The target was a Pseudomonadota protein containing a NifU N-terminal domain, a family associated with iron-sulfur cluster assembly.

Target sequence: MDYESEVKQRFLSPNRVKSFEEGIAGVVSGESSDRTLNVWVRFQVQVINGLIRTIRFNVYGCPYTVAAVDWAAEWLEGRETGALLDLGMIDRRKELGVPVDRLGKLLLIEDAAAACQKKLERLTTQDGN

Starting minibinder, 76 residues: QDFENMSAEELIDFILSFFPDSPEAAEIRRELEEFARTNPGGIEILRLLAAGFENYQRDLSSEQRVEFFKDFMADN

Computed backbone of the complex, before any changes:
Amino acid sequence: MDYESEVKQRFLSPNRVKSFEEGIAGVVSGESSDRTLNVWVRFQVQVINGLIRTIRFNVYGCPYTVAAVDWAAEWLEGRETGALLDLGMIDRRKELGVPVDRLGKLLLIEDAAAACQKKLERLTTQDGN
Amino acid sequence: QDFENMSAEELIDFILSFFPDSPEAAEIRRELEEFARTNPGGIEILRLLAAGFENYQRDLSSEQRVEFFKDFMADN
Repeated sequence: MDYESEVKQRFLSPNRVKSFEEGIAGVVSGESSDRTLNVWVRFQVQVINGLIRTIRFNVYGCPYTVAAVDWAAEWLEGRETGALLDLGMIDRRKELGVPVDRLGKLLLIEDAAAACQKKLERLTTQDGN
Repeated sequence: QDFENMSAEELIDFILSFFPDSPEAAEIRRELEEFARTNPGGIEILRLLAAGFENYQRDLSSEQRVEFFKDFMADN
């Protein structure tokens, strides 16, 4: 199978594939994984004044998964933190050229972003719950 | 790494460096060598796989790297 141009371009361009240095303020981390699907996704999100200023990720998975994570990071950057729950990766599958049998991998991306939002919600409530 | 200037053999050697003690290493090499022989444009796919290991797979266990390899080759 020949990967579509966007998938190749994103896979070859690891601009956001890194971790934040320790001690950077405003960073939360959220991740998801599935051993059967052989996917691990982690977002680290720096939030300033309710906006996602910088987002970094680590991933292992097929090129479709990697490209989808990169797309999600690009889409989230600059948005309000609520966008972490609004990725709509299923709707994006066709736009990214991701085969339908990779759909479960895309849902794990949503889970990783949602984990970031849950941590942000705990920080704003100050309850730790 | 400048994968565009590597031969198929060099690319395969690079990919296999991520499987130093893997019991699957010999089979992975054979599969990659056959893939390169039998697929037009196979060297482009080898470059993508090598980049995948360099950019995304360094911190994986050997088992996880084998699974990534299998998933990648199933697409091609």

The site spanned the target's helical residues F11, L12, P63 and V66, strand residues including N38, W40 and Y60, and loop residues such as Y3, P14 and R102. The binder faced it with helices 3 and 4 and the loop between them. All structures and binding outcomes here were computed, and none was measured.

The first variant was L48W+Y56I+N76I, and the prediction was that binding went down. The complex could not be modelled reliably. Originally, binder L48 lay against target Y3, F11 and L12, binder Y56 hydrogen-bonded to the backbone of target F11, and binder N76 to target Y3. Isoleucine cannot make either side-chain bond, and tryptophan may have been too bulky, but the effects could not be separated.

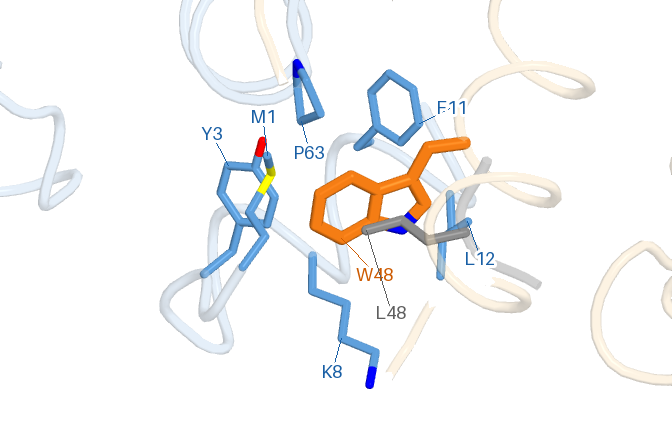
L48W near target Y3, F11 and L12, with the old side chain gray, the new one orange and target residues blue. Throughout, dashed lines are the polar contacts of just the one model drawn; some don't hold up in repeat predictions, and the text doesn't count them.

The sequence containing F68Y was predicted to bind far more tightly. In helix 4, binder F68 had touched target G61, whereas the tyrosine rested against target Y60. Binder I45 and A51 gained contact with target Y3 and F11, and binder Q57 bonded to the backbone of target V59, although salt bridges to target R35 and K105 disappeared. The added hydroxyl seemed to favor a reseating of the interface. This became the running best.

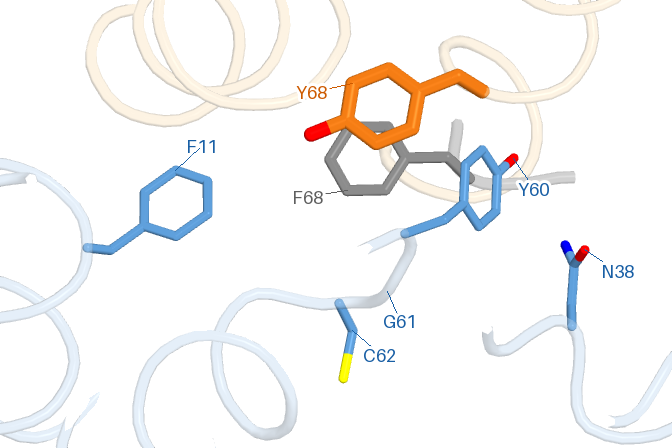
F68Y with target F11, N38, Y60, G61 and C62.

The Q57Y variant's modelled grip was looser than that of the running best. This binder loop residue still touched target Y60, but its hydrogen bond moved from the backbone of target V59 to that of G61, and binder L48 lost target K8. The larger ring may have nudged the binder out of position.

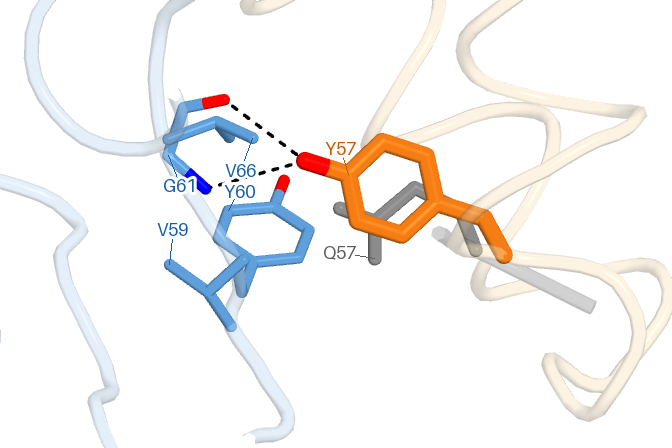
Q57Y with target V59, Y60, G61 and V66.

For L48V+A51V+D71Q, predicted binding deteriorated sharply. In helix 3, binder V48 kept target Y3 and F11 and reached P63 but gave up K8 and L12, while binder V51 picked up L12. In helix 4, binder D71 had hydrogen-bonded to target N38 and Y60, but glutamine only grazed N38. Poorer hydrophobic filling and lost polar bonds were both plausible causes.

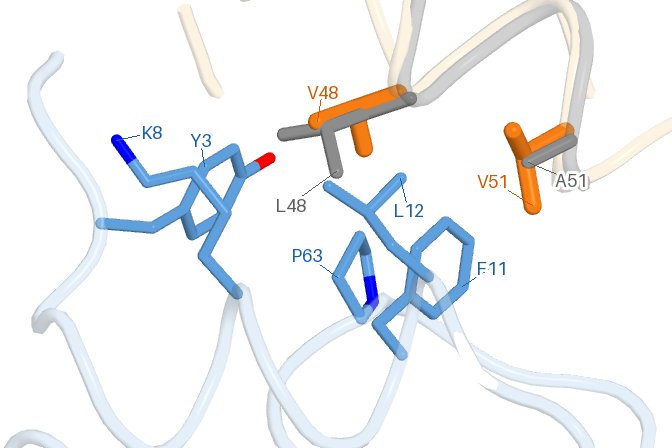
L48V and A51V with target Y3, K8, F11, L12 and P63.

All told, the L16M variant was expected to bind no differently. Neither side chain at this helix 1 position stayed in touch with the target, which fitted a neutral hydrophobic swap. The F68Y design remained the running best.

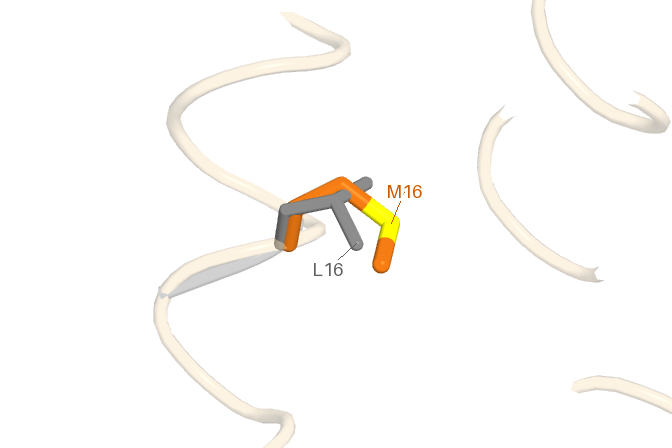
L16M, with no target residue close enough to draw.

Against the target, Q57N+F72L+N76Q made for a much worse binder in the prediction. The shorter binder N57 lost the bond to the backbone of target V59 and only skimmed that strand. Binder L72 still met target P63 and binder Q76 still bonded to target Y3, but contacts with target K8, F11 and Y60 were lost elsewhere. Reduced reach at position 57 may have contributed, though it was not tested alone.

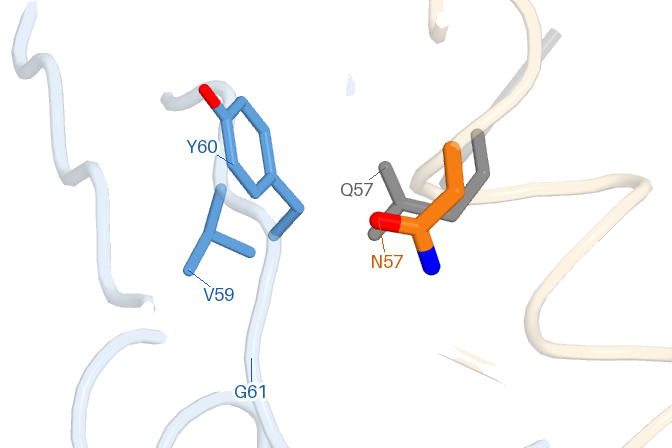
Q57N with target V59, Y60 and G61.

For R47Y, the computed call was that binding stayed flat. In helix 3, the arginine had only brushed target L12, and the tyrosine settled against it, as did binder E4. Binder E44, however, came near the similarly charged target D2, perhaps offsetting the gain. The change was not kept.

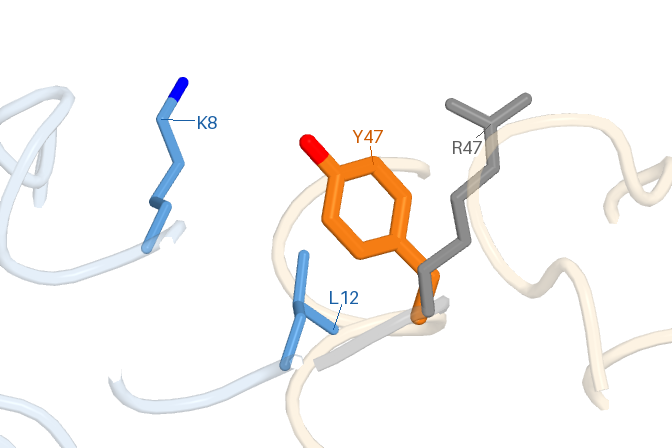
R47Y with target K8 and L12.

The sequence containing N55Q+Y56H+D75E was predicted to bind far more loosely. No dependable arrangement of the complex emerged. In the running best, binder N55 touched target P14, and binder D75 formed a salt bridge with target R102. Binder Y56 lay among target F11, P14, V17 and V66 while bonding to the backbone of R10 and F11. The smaller, more polar histidine might have filled that hollow poorly, but the accompanying changes left the cause open.

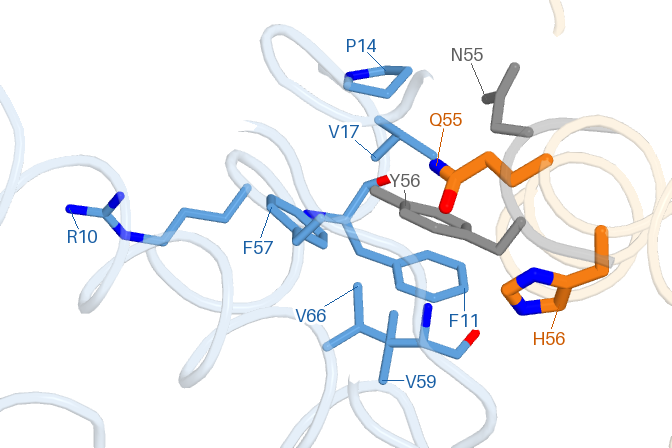
Y56H and N55Q laid onto the earlier design's pose, with target R10, F11, P14, V17 and V66.

The I45F+L48F+L60F variant's predicted grip was tighter than before. Binder F48 kept the leucine's partners, target Y3, K8, F11 and L12, and added P63. In the loop, binder F60 extended from target Y60 to W40 and V59, while binder F45 lost touch with target Y3. Binder D59 and Q64 gained hydrogen bonds to target N58 and Y60, as binder Q57 and D71 lost theirs to target V59 and Y60. Broader aromatic packing was a reasonable explanation, though no change could be credited individually. All three joined F68Y in the new running best.

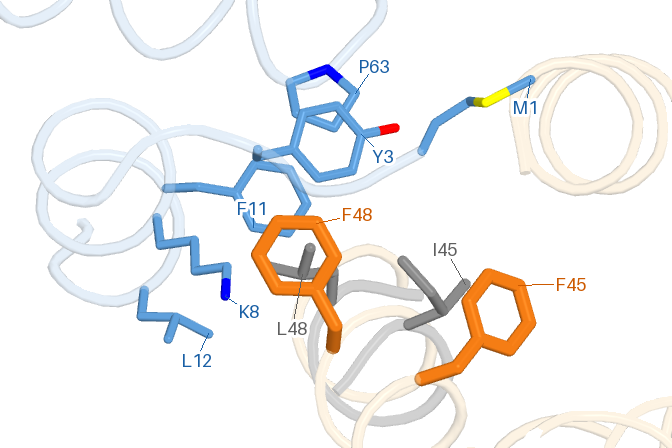
L48F and I45F with target Y3, K8, F11, L12 and P63.

For Q64M, modelled binding persisted essentially unchanged. Like the glutamine in helix 4, methionine leaned on target Y60 and kept a backbone hydrogen bond to it, suggesting that the side-chain amide was dispensable. The running best stayed as it was.

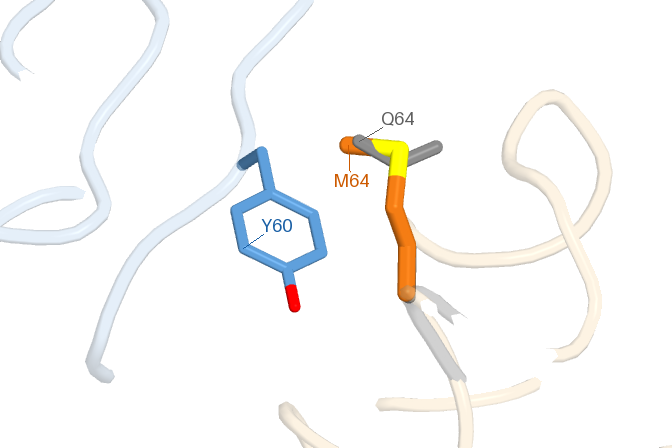
Q64M with target Y60.

All told, the N55I variant was computed to bind much more weakly. The isoleucine in helix 3 kept target P14 and added L12. Elsewhere, binder Y56 gained target V59, but binder F60 lost it, binder F72 lost target F11, and binder D59 no longer bonded to target N58. The branched side chain may have bought local contact at the cost of the wider fit.

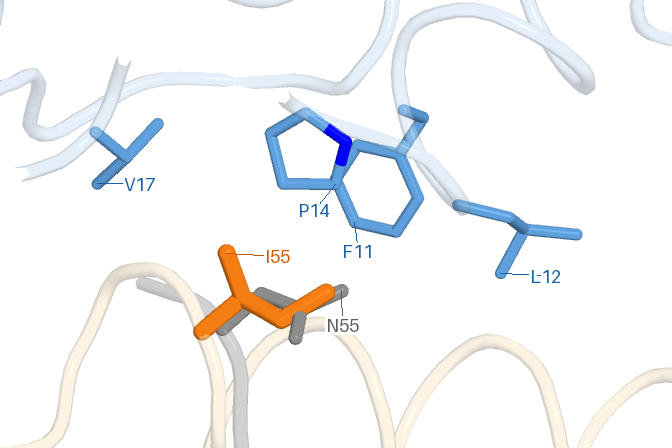
N55I with target F11, L12, P14 and V17.

Against the target, E67Q made for an essentially unchanged binder in the model. The glutamate in helix 4 had hydrogen-bonded to target N38, whereas glutamine made only glancing contact with N38 and Y60. That bond apparently contributed little, and the change was not carried forward.

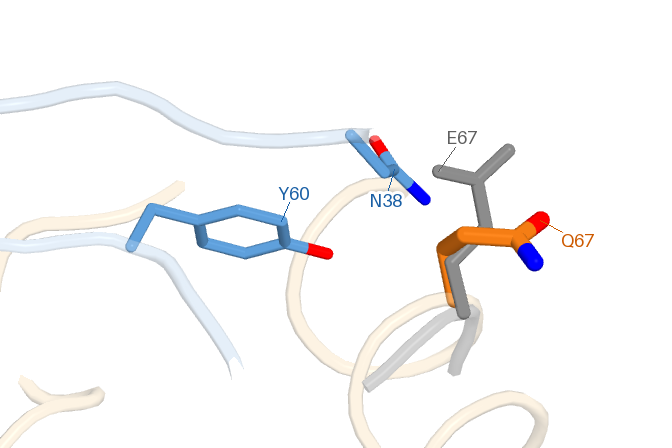
E67Q with target N38 and Y60.

For F48E, the call was that predicted binding fell steeply. The glutamate formed a salt bridge with target K8 but abandoned Y3, F11, L12 and P63, and binder N76 lost its bond to target Y3. A charge pair seemed a poor substitute for a ring covering this mostly nonpolar patch.

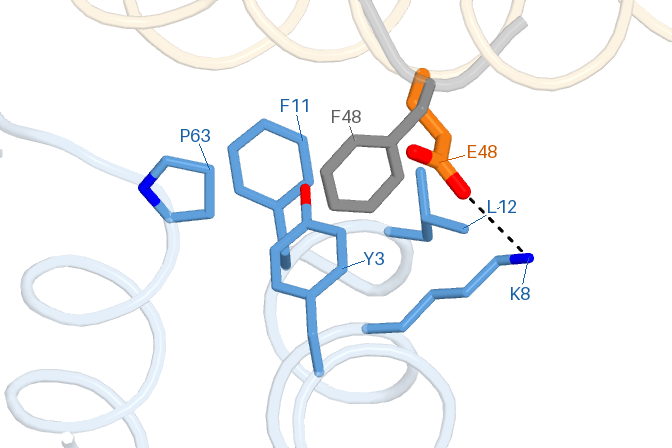
F48E with target Y3, K8, F11, L12 and P63.

The sequence containing P20K+R47I+D59I was expected to bind more loosely. Binder positions 20 and 47 had no lasting contact with the target before or after. In the loop, binder I59 traded the aspartate's hydrogen bond to target N58 for packing against W40 and N58. That trade may have been unfavorable, although removing a loop proline could also have affected the binder's fold.

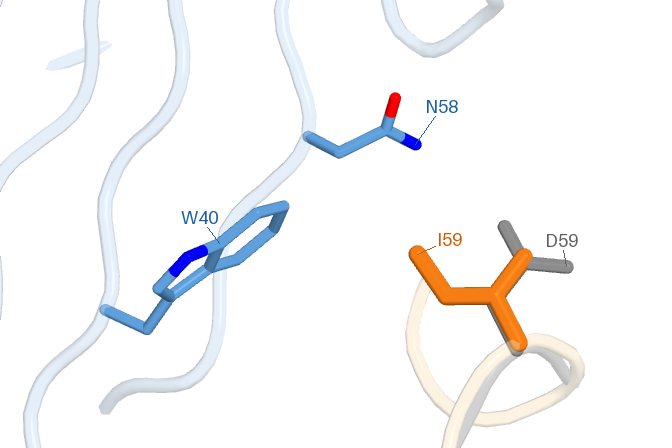
D59I with target W40 and N58.

The Q64L variant's computed grip was no tighter or looser than before. Leucine preserved both the packing against target Y60 and the backbone bond, as methionine had, so this position appeared tolerant. It was not adopted.

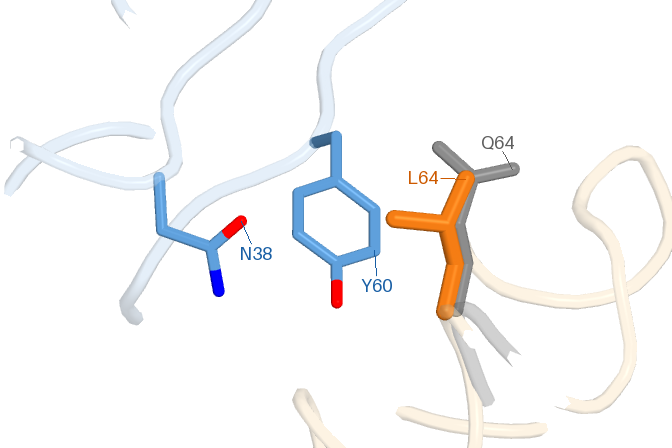
Q64L with target N38 and Y60.

For G41D+N55I+E67Q, predicted binding deteriorated greatly. Binder D41, in a loop, made a new hydrogen bond to the backbone of target M1, and binder Q67 again lacked the bond to target N38. Binder I55 again reached target L12, while binder Y56 shifted from target P14 to V59 and binder F60 lost V59. Since N55I alone had caused a large predicted drop and E67Q alone had not, N55I was the likeliest cause.

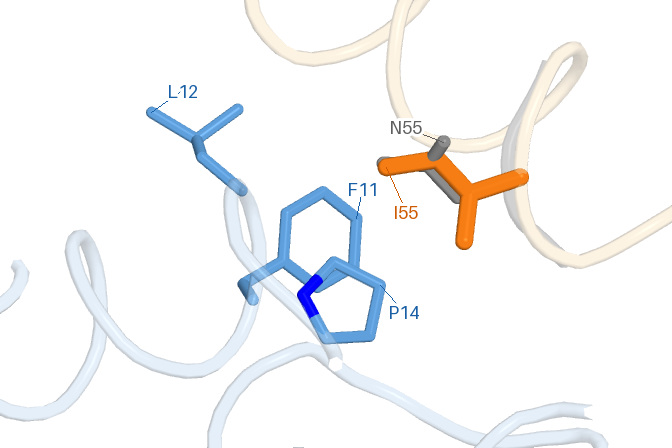
N55I with target F11, L12 and P14.

The best design overall was I45F+L48F+L60F+F68Y, predicted to bind far better than the start, with a confidently modelled interface.

Final sequence: QDFENMSAEELIDFILSFFPDSPEAAEIRRELEEFARTNPGGIEFLRFLAAGFENYQRDFSSEQRVEYFKDFMADN

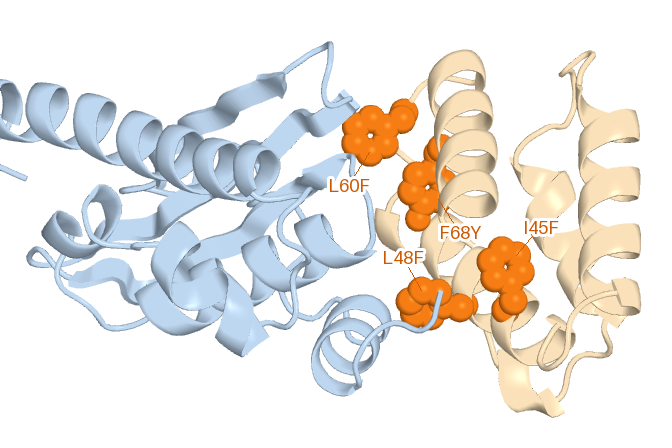
The final complex, with the target pale blue, the binder pale orange and side chains that differ from the start as orange spheres.

The predictions favored a binder that covered the target's nonpolar surfaces with aromatic side chains. The best design placed F48 over target Y3, F11, L12 and P63, Y56 among target F11, P14, V17 and V66, F60 across target W40, V59 and Y60, and F72 against target F11 and P63. Tyrosine at binder position 68, beside target Y60, was the clearest single gain. The support for Y56, F60 and F72 came from their contacts and from combined changes only.

Around these rings, the predictions favored keeping binder N55 beside target P14 and glutamine at position 57. Binder D59, D71, D75 and N76 supplied polar links to target N58, N38, R102 and Y3, respectively, though none was tested alone. Binder position 64 accepted glutamine, methionine or leucine, and position 67 did not need its charge. The changes to avoid were glutamate at 48, isoleucine at 55 and tyrosine at 57, with weaker evidence against valine or tryptophan at 48 and against replacing Y56. An added local contact was no guarantee of better predicted binding, especially when contacts elsewhere were lost with it.